The binder covered a helical face of a hemerythrin-like domain-containing protein from Sphingomonadaceae. A tryptophan, methionines and several alanines made this surface largely nonpolar, with arginines, a serine and an aspartate offering polar contacts. All structures and binding outcomes here come from computation, and none from measurement.

Target sequence: MDLDELQRQHDEIEAMIARFHQAIADENIPQRLGPLRWQFARLLMAHLALEDRIFYPNMQRQPHEKLRGTAARLESEMAPMASDFAAYMARWSDDRIEREWADFCRETREMLAGILNRLQKEEGLLMPLLFDAGLIESSRIRRAG

Starting binder: NDSDDDEDDAERIRKAEKAIFRILMLASNGNDAEAKKLYRKVKKNADTFPELMKEMLELIEEILFA

Computed backbone of the complex, before any changes:
Amino acid sequence: MDLDELQRQHDEIEAMIARFHQAIADENIPQRLGPLRWQFARLLMAHLALEDRIFYPNMQRQPHEKLRGTAARLESEMAPMASDFAAYMARWSDDRIEREWADFCRETREMLAGILNRLQKEEGLLMPLLFDAGLIESSRIRRAG
Amino acid sequence: NDSDDDEDDAERIRKAEKAIFRILMLASNGNDAEAKKLYRKVKKNADTFPELMKEMLELIEEILFA
């Protein structure tokens, strides 16, 4: 399991969230978001699949009890995200976005906030435990320091 | 060649986009059998899809058939 890859994906998703926020900042000025939307969707869905299929199952095999418990709780709380995001993408065609730009912006801000909250919980709750369990280096700690 | 690649291609691509996200929704809800059926239908015509859609289909294949 490549924890460095998970960390790189977190950074990329956060950067794209910032780009997305800039693009939807004005509810009165529609933007063309096709490439940005698709690039973000692929990055996010790949990341969620890697976490759901590899990272979280691996956490349940760890001897560190607090890591296992925290990971199980976070996994359960965040389980709907992939389905919710896929449904959101299916609901928002390019045609609908053009017609309903302001509603798209509002719903997208809520979706991005939920995604960012997940990343922040994983970094704030799991990364210290991963370090304590000897599963990651201090690379995330250096960034925070 | 003499066909306008206009609305027929655009509509085909729009339907494929919705189908791709429906595959992801089905897979995320644990409906793998239905997701696989829809994936196979969409994959048949994927050679002409934009590159970003093809990349998503590659991801879907990894998710469903890993």
């Amino acid at each position: 399991m490549d924890l460095d890859e998970l960390q790189r994906q977190h950074d990329e998703i956060e950067a794209m969230i910032a780009r997305f926020h800039q693009a939807i900042a004005d509810e009165n000025i529609p933007q063309r978001l096709g490439p940005l939307r698709w690039q973000f969707a692929r990055l996010l869905m790949a990341h969620l699949a890697l976490e759901d299929r590899i990272f979280y199952p691996n956490m349940q095999r760890q001897p560190h009890e607090k890591l296992r418990g925290t990971a199980a709780r976070l996994e359960s709380e965040m389980a709907p995200m992939a389905s919710d995001f896929a449904a959101y993408m299916a609901r928002w065609s390019d045609d609908r976005i053009e017609r309903e730009w302001a509603d798209f912006c509002r719903e997208t801000r809520e979706m991005l906030a939920g995604i960012l909250n997940r990343l922040q919980k994983e970094e704030g709750l799991l990364m210290p435990l991963l370090f304590d369990a000897g599963l990651i280096e201090s690379s995330r700690i250096r960034r925070a320091g | 060649n003499d066909s306008d690649d206009d609305e027929d291609d655009a509509e085909r691509i729009r339907k494929a986009e919705k189908a791709i996200f429906r595959i992801l929704m089905l897979a995320s809800n644990g409906n793998d059998a239905e997701a696989k059926k829809l994936y196979r239908k969409v994959k048949k015509n994927a050679d002409t899809f934009p590159e970003l859609m093809k990349e998503m289909l590659e991801l879907i294949e990894e998710i469903l058939f890993a």

The binder's first and third helices lay against this face, with several side chains gathered around the target's Trp38. Each mutant was made from the incumbent, the best design so far, and compared with it.

## Mutant 1: Asn29

Lysine went in place of Asn29, which hydrogen-bonded from the binder's first helix to the target's Ser83. Predicted affinity was much lower. The lysine only grazed Ser83, suggesting that a long, charged side chain could not reproduce the short amide's bond.

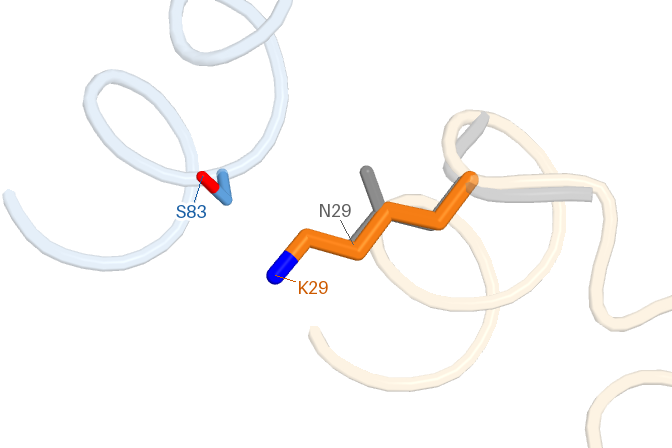
Lysine in place of Asn29 near the target's Ser83, with the old binder laid onto the new pose; close-ups show old side chains in gray, new ones in orange and target residues in blue. Only one of the repeated predictions is pictured each time, with dashes for its possible hydrogen bonds; the description keeps to bonds found in a majority of the models.

## Mutant 2: Phe21 and Asn29

This mutant had tyrosine in place of Phe21 and aspartate in place of Asn29. The phenylalanine, on the first helix, had rested against the target's Trp38, Ala41, Met89 and Ala90, while the asparagine bonded to Ser83. The pair underperformed badly in silico, and no reliable binding arrangement emerged. A buried hydroxyl or the new charge could have been responsible.

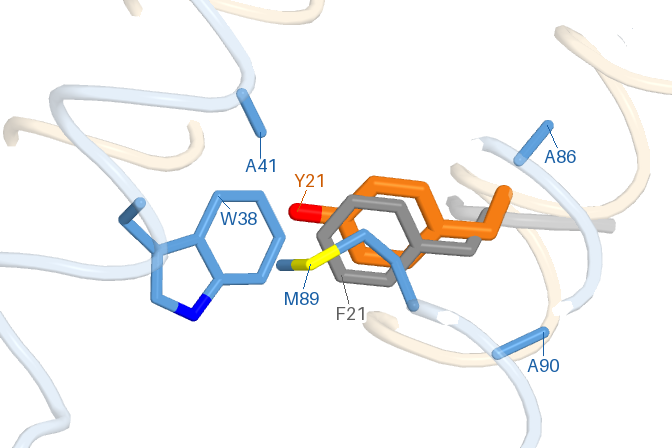
Tyrosine in place of Phe21, with the target's Trp38, Ala41, Ala86, Met89 and Ala90.

## Mutant 3: Phe21

Valine in place of Phe21 changed only the side chain facing the nonpolar patch between the target's Trp38 and Met89. Predicted affinity fell sharply, and the binder's placement became uncertain. Valine was probably too short to fill the space.

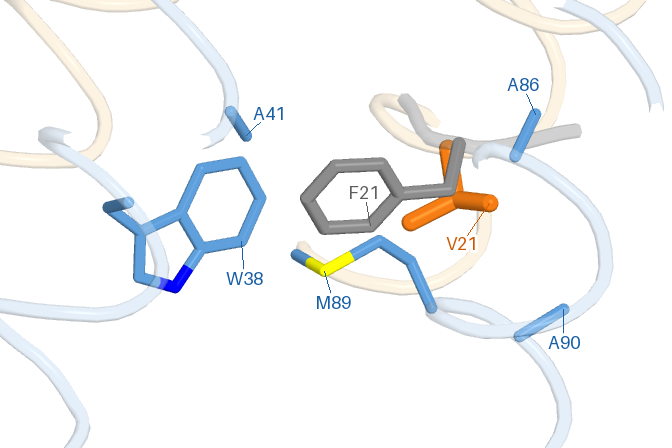
Valine in place of Phe21, with the target's Trp38, Ala41, Ala86, Met89 and Ala90.

## Mutant 4: Ser28

Asparagine went in place of Ser28, which sat on the first helix against the target's Ala82 and Ser83. The mutant underperformed by a wide margin in silico. Asparagine touched Ala82 but not Ser83, perhaps because its larger amide fitted poorly where the helices approached closely.

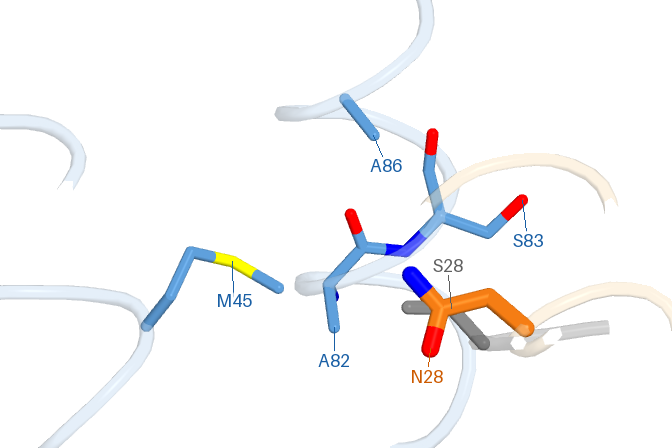
Asparagine in place of Ser28, with the target's Met45, Ala82, Ser83 and Ala86.

## Mutant 5: Ala10

Next came lysine in place of Ala10, a first-helix residue without lasting contact with the target. Predicted affinity was higher, and this mutant became the incumbent. Lysine made no lasting contact either, so direct interactions did not explain the gain. It may have offset the binder's acidic N-terminal stretch.

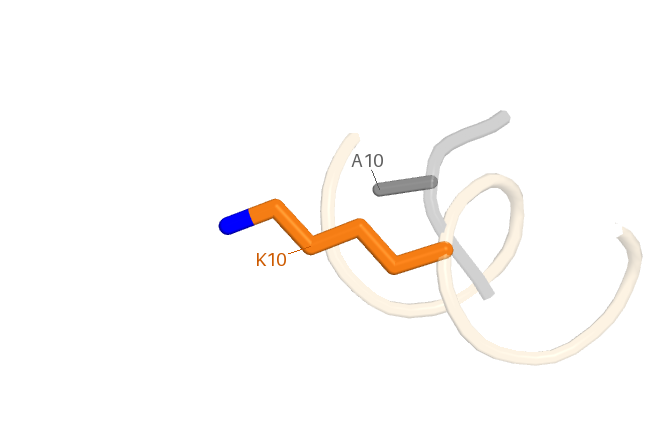
Lysine in place of Ala10, with no target residue near enough to draw.

## Mutant 6: Phe21 and Leu52

Isoleucine went in place of Phe21, and alanine in place of Leu52. In the incumbent, the phenylalanine met the target's Trp38, Ala41, Ala86, Met89 and Ala90, while the third-helix leucine met Pro35 and Trp38. Predicted affinity was far lower. Isoleucine missed Ala41 and Ala86, and alanine hardly reached Trp38. The bond to Ser83 disappeared, as did the incumbent's links from Asp32 and the Ala27 backbone to the target's Arg53. Shrinking both side chains may have loosened the whole interface.

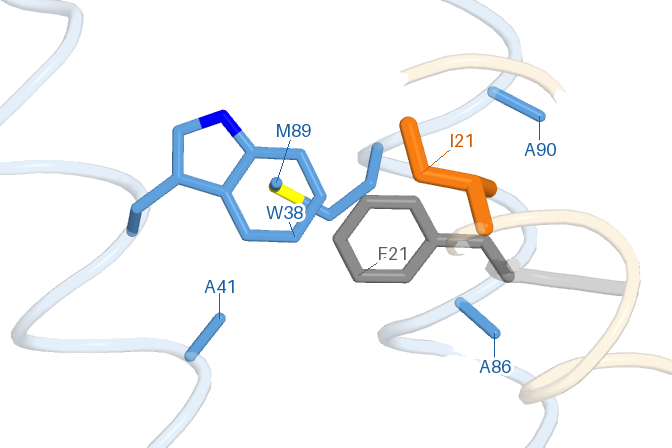
Isoleucine in place of Phe21, with the target's Trp38, Ala41, Ala86, Met89 and Ala90.

## Mutant 7: Glu17 and Ser28

Two first-helix mutations came together: leucine in place of Glu17, which leaned on the target's Trp38, and proline in place of Ser28, beside Ala82 and Ser83. The mutant greatly underperformed in silico and had no dependable docking position. Proline can disrupt a helix, but its effect could not be separated from leucine's.

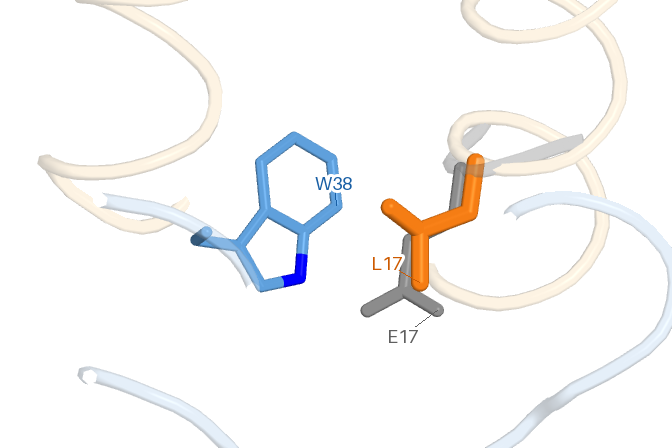
Leucine in place of Glu17 near the target's Trp38, with the mutant laid onto the earlier design's pose.

## Mutant 8: Met25 and Ser28

Glutamine in place of Met25 accompanied asparagine in place of Ser28. The first-helix methionine had covered the target's Ala86 and Ala87, and the serine Ala82 and Ser83. Predicted affinity dropped steeply. The new residues retained only Ala87 and Ala82, respectively, and contacts with the target's Arg53 were lost. Asn28 had already been costly alone, so glutamine was not necessarily at fault.

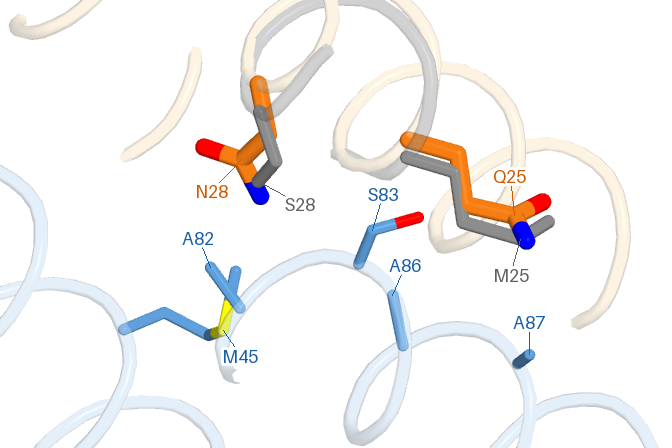
Glutamine in place of Met25 and asparagine in place of Ser28, with the target's Met45, Ala82, Ser83, Ala86 and Ala87.

## Mutant 9: Phe21

Leucine in place of Phe21 put a branched side chain where the ring had spanned the target's Trp38 and Met89 patch. In silico, it underperformed heavily. Leucine kept Trp38, Met89 and Ala90 but lost Ala41 and Ala86, although the binder's Leu52 gained contact with the target's Gln39. Apparently the patch needed a ring's breadth as well as hydrophobicity.

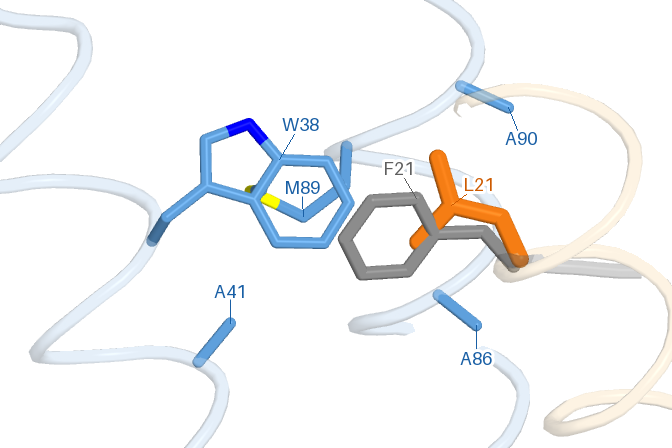
Leucine in place of Phe21, with the target's Trp38, Ala41, Ala86, Met89 and Ala90.

## Mutant 10: Ile20 and Met25

This mutant carried leucine in place of Ile20, which touched the target's Trp38 from the first helix, and arginine in place of Met25, which covered Ala86 and Ala87. Predicted affinity was essentially unchanged, and the incumbent stayed. Leucine still touched Trp38. Arginine gave up Ala86 but kept Ala87 and hydrogen-bonded to Ser83, possibly an even trade.

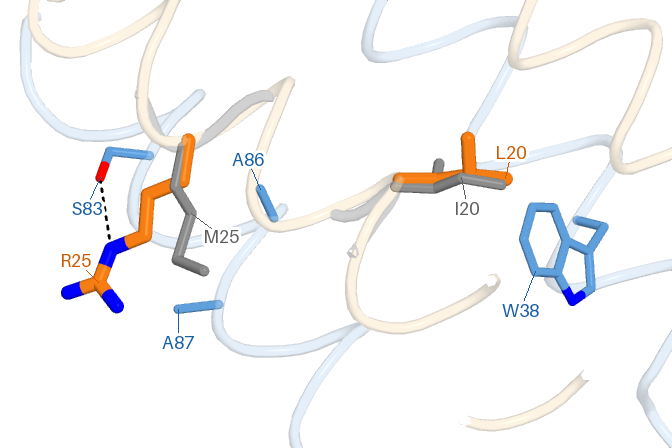
Arginine in place of Met25 and leucine in place of Ile20, with the target's Trp38, Ser83, Ala86 and Ala87.

## Mutant 11: Glu55

Glutamine went in place of Glu55 on the third helix. The glutamate had formed a salt bridge with the target's Arg42 in the starting design but only brushed it in the incumbent. Predicted affinity was lower. Glutamine also brushed Arg42, and the binder's Ala27 lost its backbone bond to the target's Arg53. The negative charge may have helped even without close pairing.

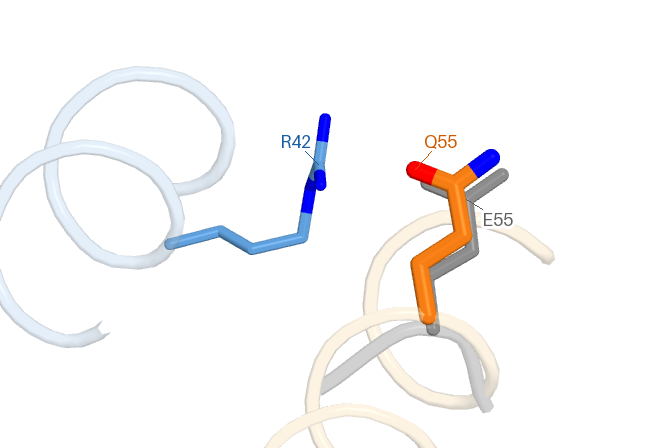
Glutamine in place of Glu55, with the target's Arg42.

## Mutant 12: Phe21 and Leu52

Tryptophan went in place of Phe21, on the target's Trp38 and Met89 patch, and tyrosine in place of Leu52, which touched Pro35 and Trp38. The mutant outperformed the incumbent in silico and replaced it, carrying Lys10 forward. Tryptophan kept all the phenylalanine's partners, while tyrosine touched only Trp38. Larger rings may have enclosed Trp38 more fully, but neither mutation was tried alone.

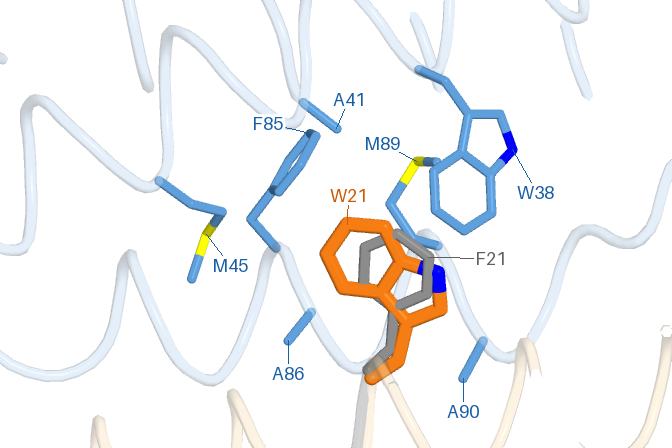
Tryptophan in place of Phe21, with the target's Trp38, Ala41, Met45, Phe85, Ala86, Met89 and Ala90.

## Mutant 13: Asp32 and Met56

Histidine went in place of Asp32, the second-helix salt-bridge partner of the target's Arg53, and alanine in place of Met56, which reached Trp38, Ala41 and Arg42 from the third helix. Predicted affinity was much lower, with no trustworthy model of the complex. Either the missing charge or a cavity left by methionine could explain this.

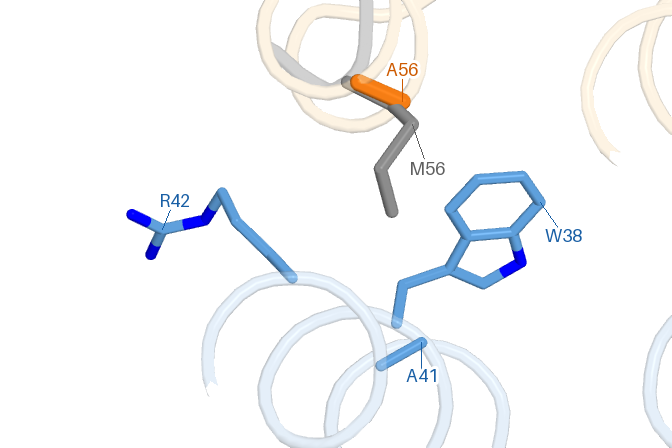
Alanine in place of Met56, with the target's Trp38, Ala41 and Arg42.

## Mutant 14: Leu24 and Ile63

Isoleucine in place of Leu24 came with aspartate in place of Ile63. The first-helix leucine had contacted the target's Met45, and the third-helix isoleucine Ala49 and Arg53. The result severely underperformed in silico. Ile24 touched Met45 and Ala86, and new salt bridges joined the binder's Asp63 and Glu55 to the target's Arg53 and Arg42. However, the target's Asp95 lost its bridge to Arg14, Arg53 its bond to Ala27, and Ala82 its contact with Ser28. The binder seemingly shifted, at a cost the new bridges did not repay.

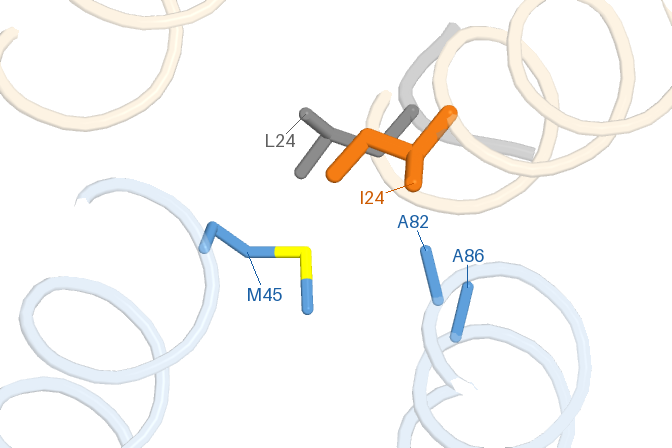
Isoleucine in place of Leu24, with the target's Met45, Ala82 and Ala86.

## Mutant 15: Glu17 and Ser28

Leucine in place of Glu17, next to the target's Trp38, was paired with alanine in place of Ser28, next to Ala82 and Ser83. Predicted affinity was far lower, and the binding geometry was unresolved. Since alanine suits helices, suspicion fell on Leu17, shared with mutant 7, though the serine's hydroxyl may also have mattered.

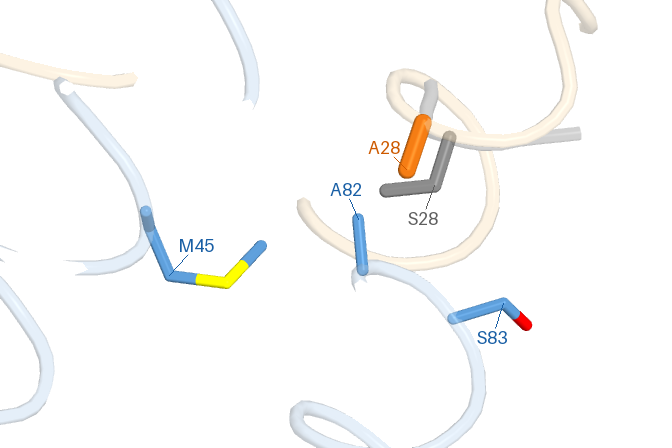
Alanine in place of Ser28 near the target's Met45, Ala82 and Ser83, with the mutant laid onto the earlier design's pose.

## Mutant 16: Glu17 and Leu24

Isoleucine went in place of Glu17 and methionine in place of Leu24, whose target partners were Trp38 and Met45, respectively. This mutant underperformed in silico. Both contacts survived and the binder's Trp21 also reached Met45, but Asn29 lost its bond to the target's Ser83. That loss may have contributed, though neither mutation could be singled out.

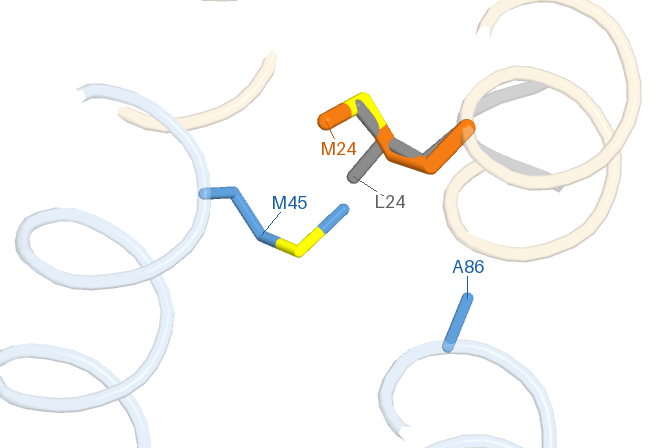
Methionine in place of Leu24, with the target's Met45 and Ala86.

## The resulting design

Mutant 12 was the best overall, carrying Lys10, Trp21 and Tyr52. Its interface was modelled with confidence, and its predicted affinity was far higher than the starting binder's.

Final binder: NDSDDDEDDKERIRKAEKAIWRILMLASNGNDAEAKKLYRKVKKNADTFPEYMKEMLELIEEILFA

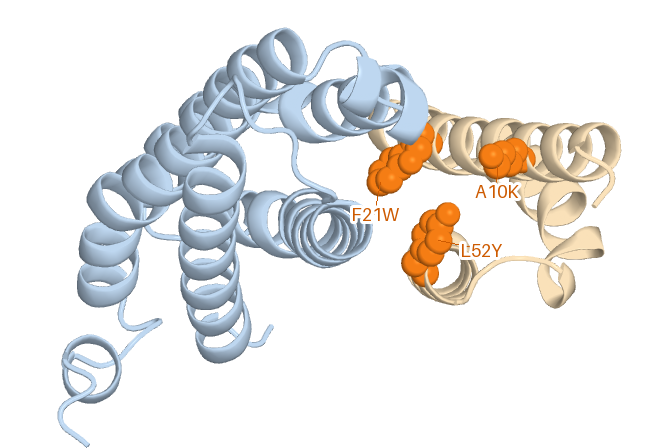
The final complex, with the target in pale blue, the binder in pale orange and side chains differing from the start as orange spheres.

The predictions favored a broad aromatic ring at binder position 21, covering the target's Trp38, Ala41, Ala86, Met89 and Ala90. Around it, the binder's Tyr52, Met53 and Met56 enclosed Trp38, Leu24 and Leu59 covered Met45, and Ile63 met Ala49. Lysine was preferred to alanine at position 10, outside the interface, and positions 20 and 25 tolerated a paired change.

At the edges, the models favored a small serine at binder position 28, an asparagine at 29 bonding to the target's Ser83, and glutamate at 55 near Arg42. The best design also paired its Asp32 with the target's Arg53 and its Arg14 with Asp95. The predictions argued against smaller aliphatic side chains at 21, asparagine at 28, lysine at 29 and glutamine at 55. On evidence from paired mutations only, they also discouraged making position 17 hydrophobic, shrinking 56 or putting a charge at 63.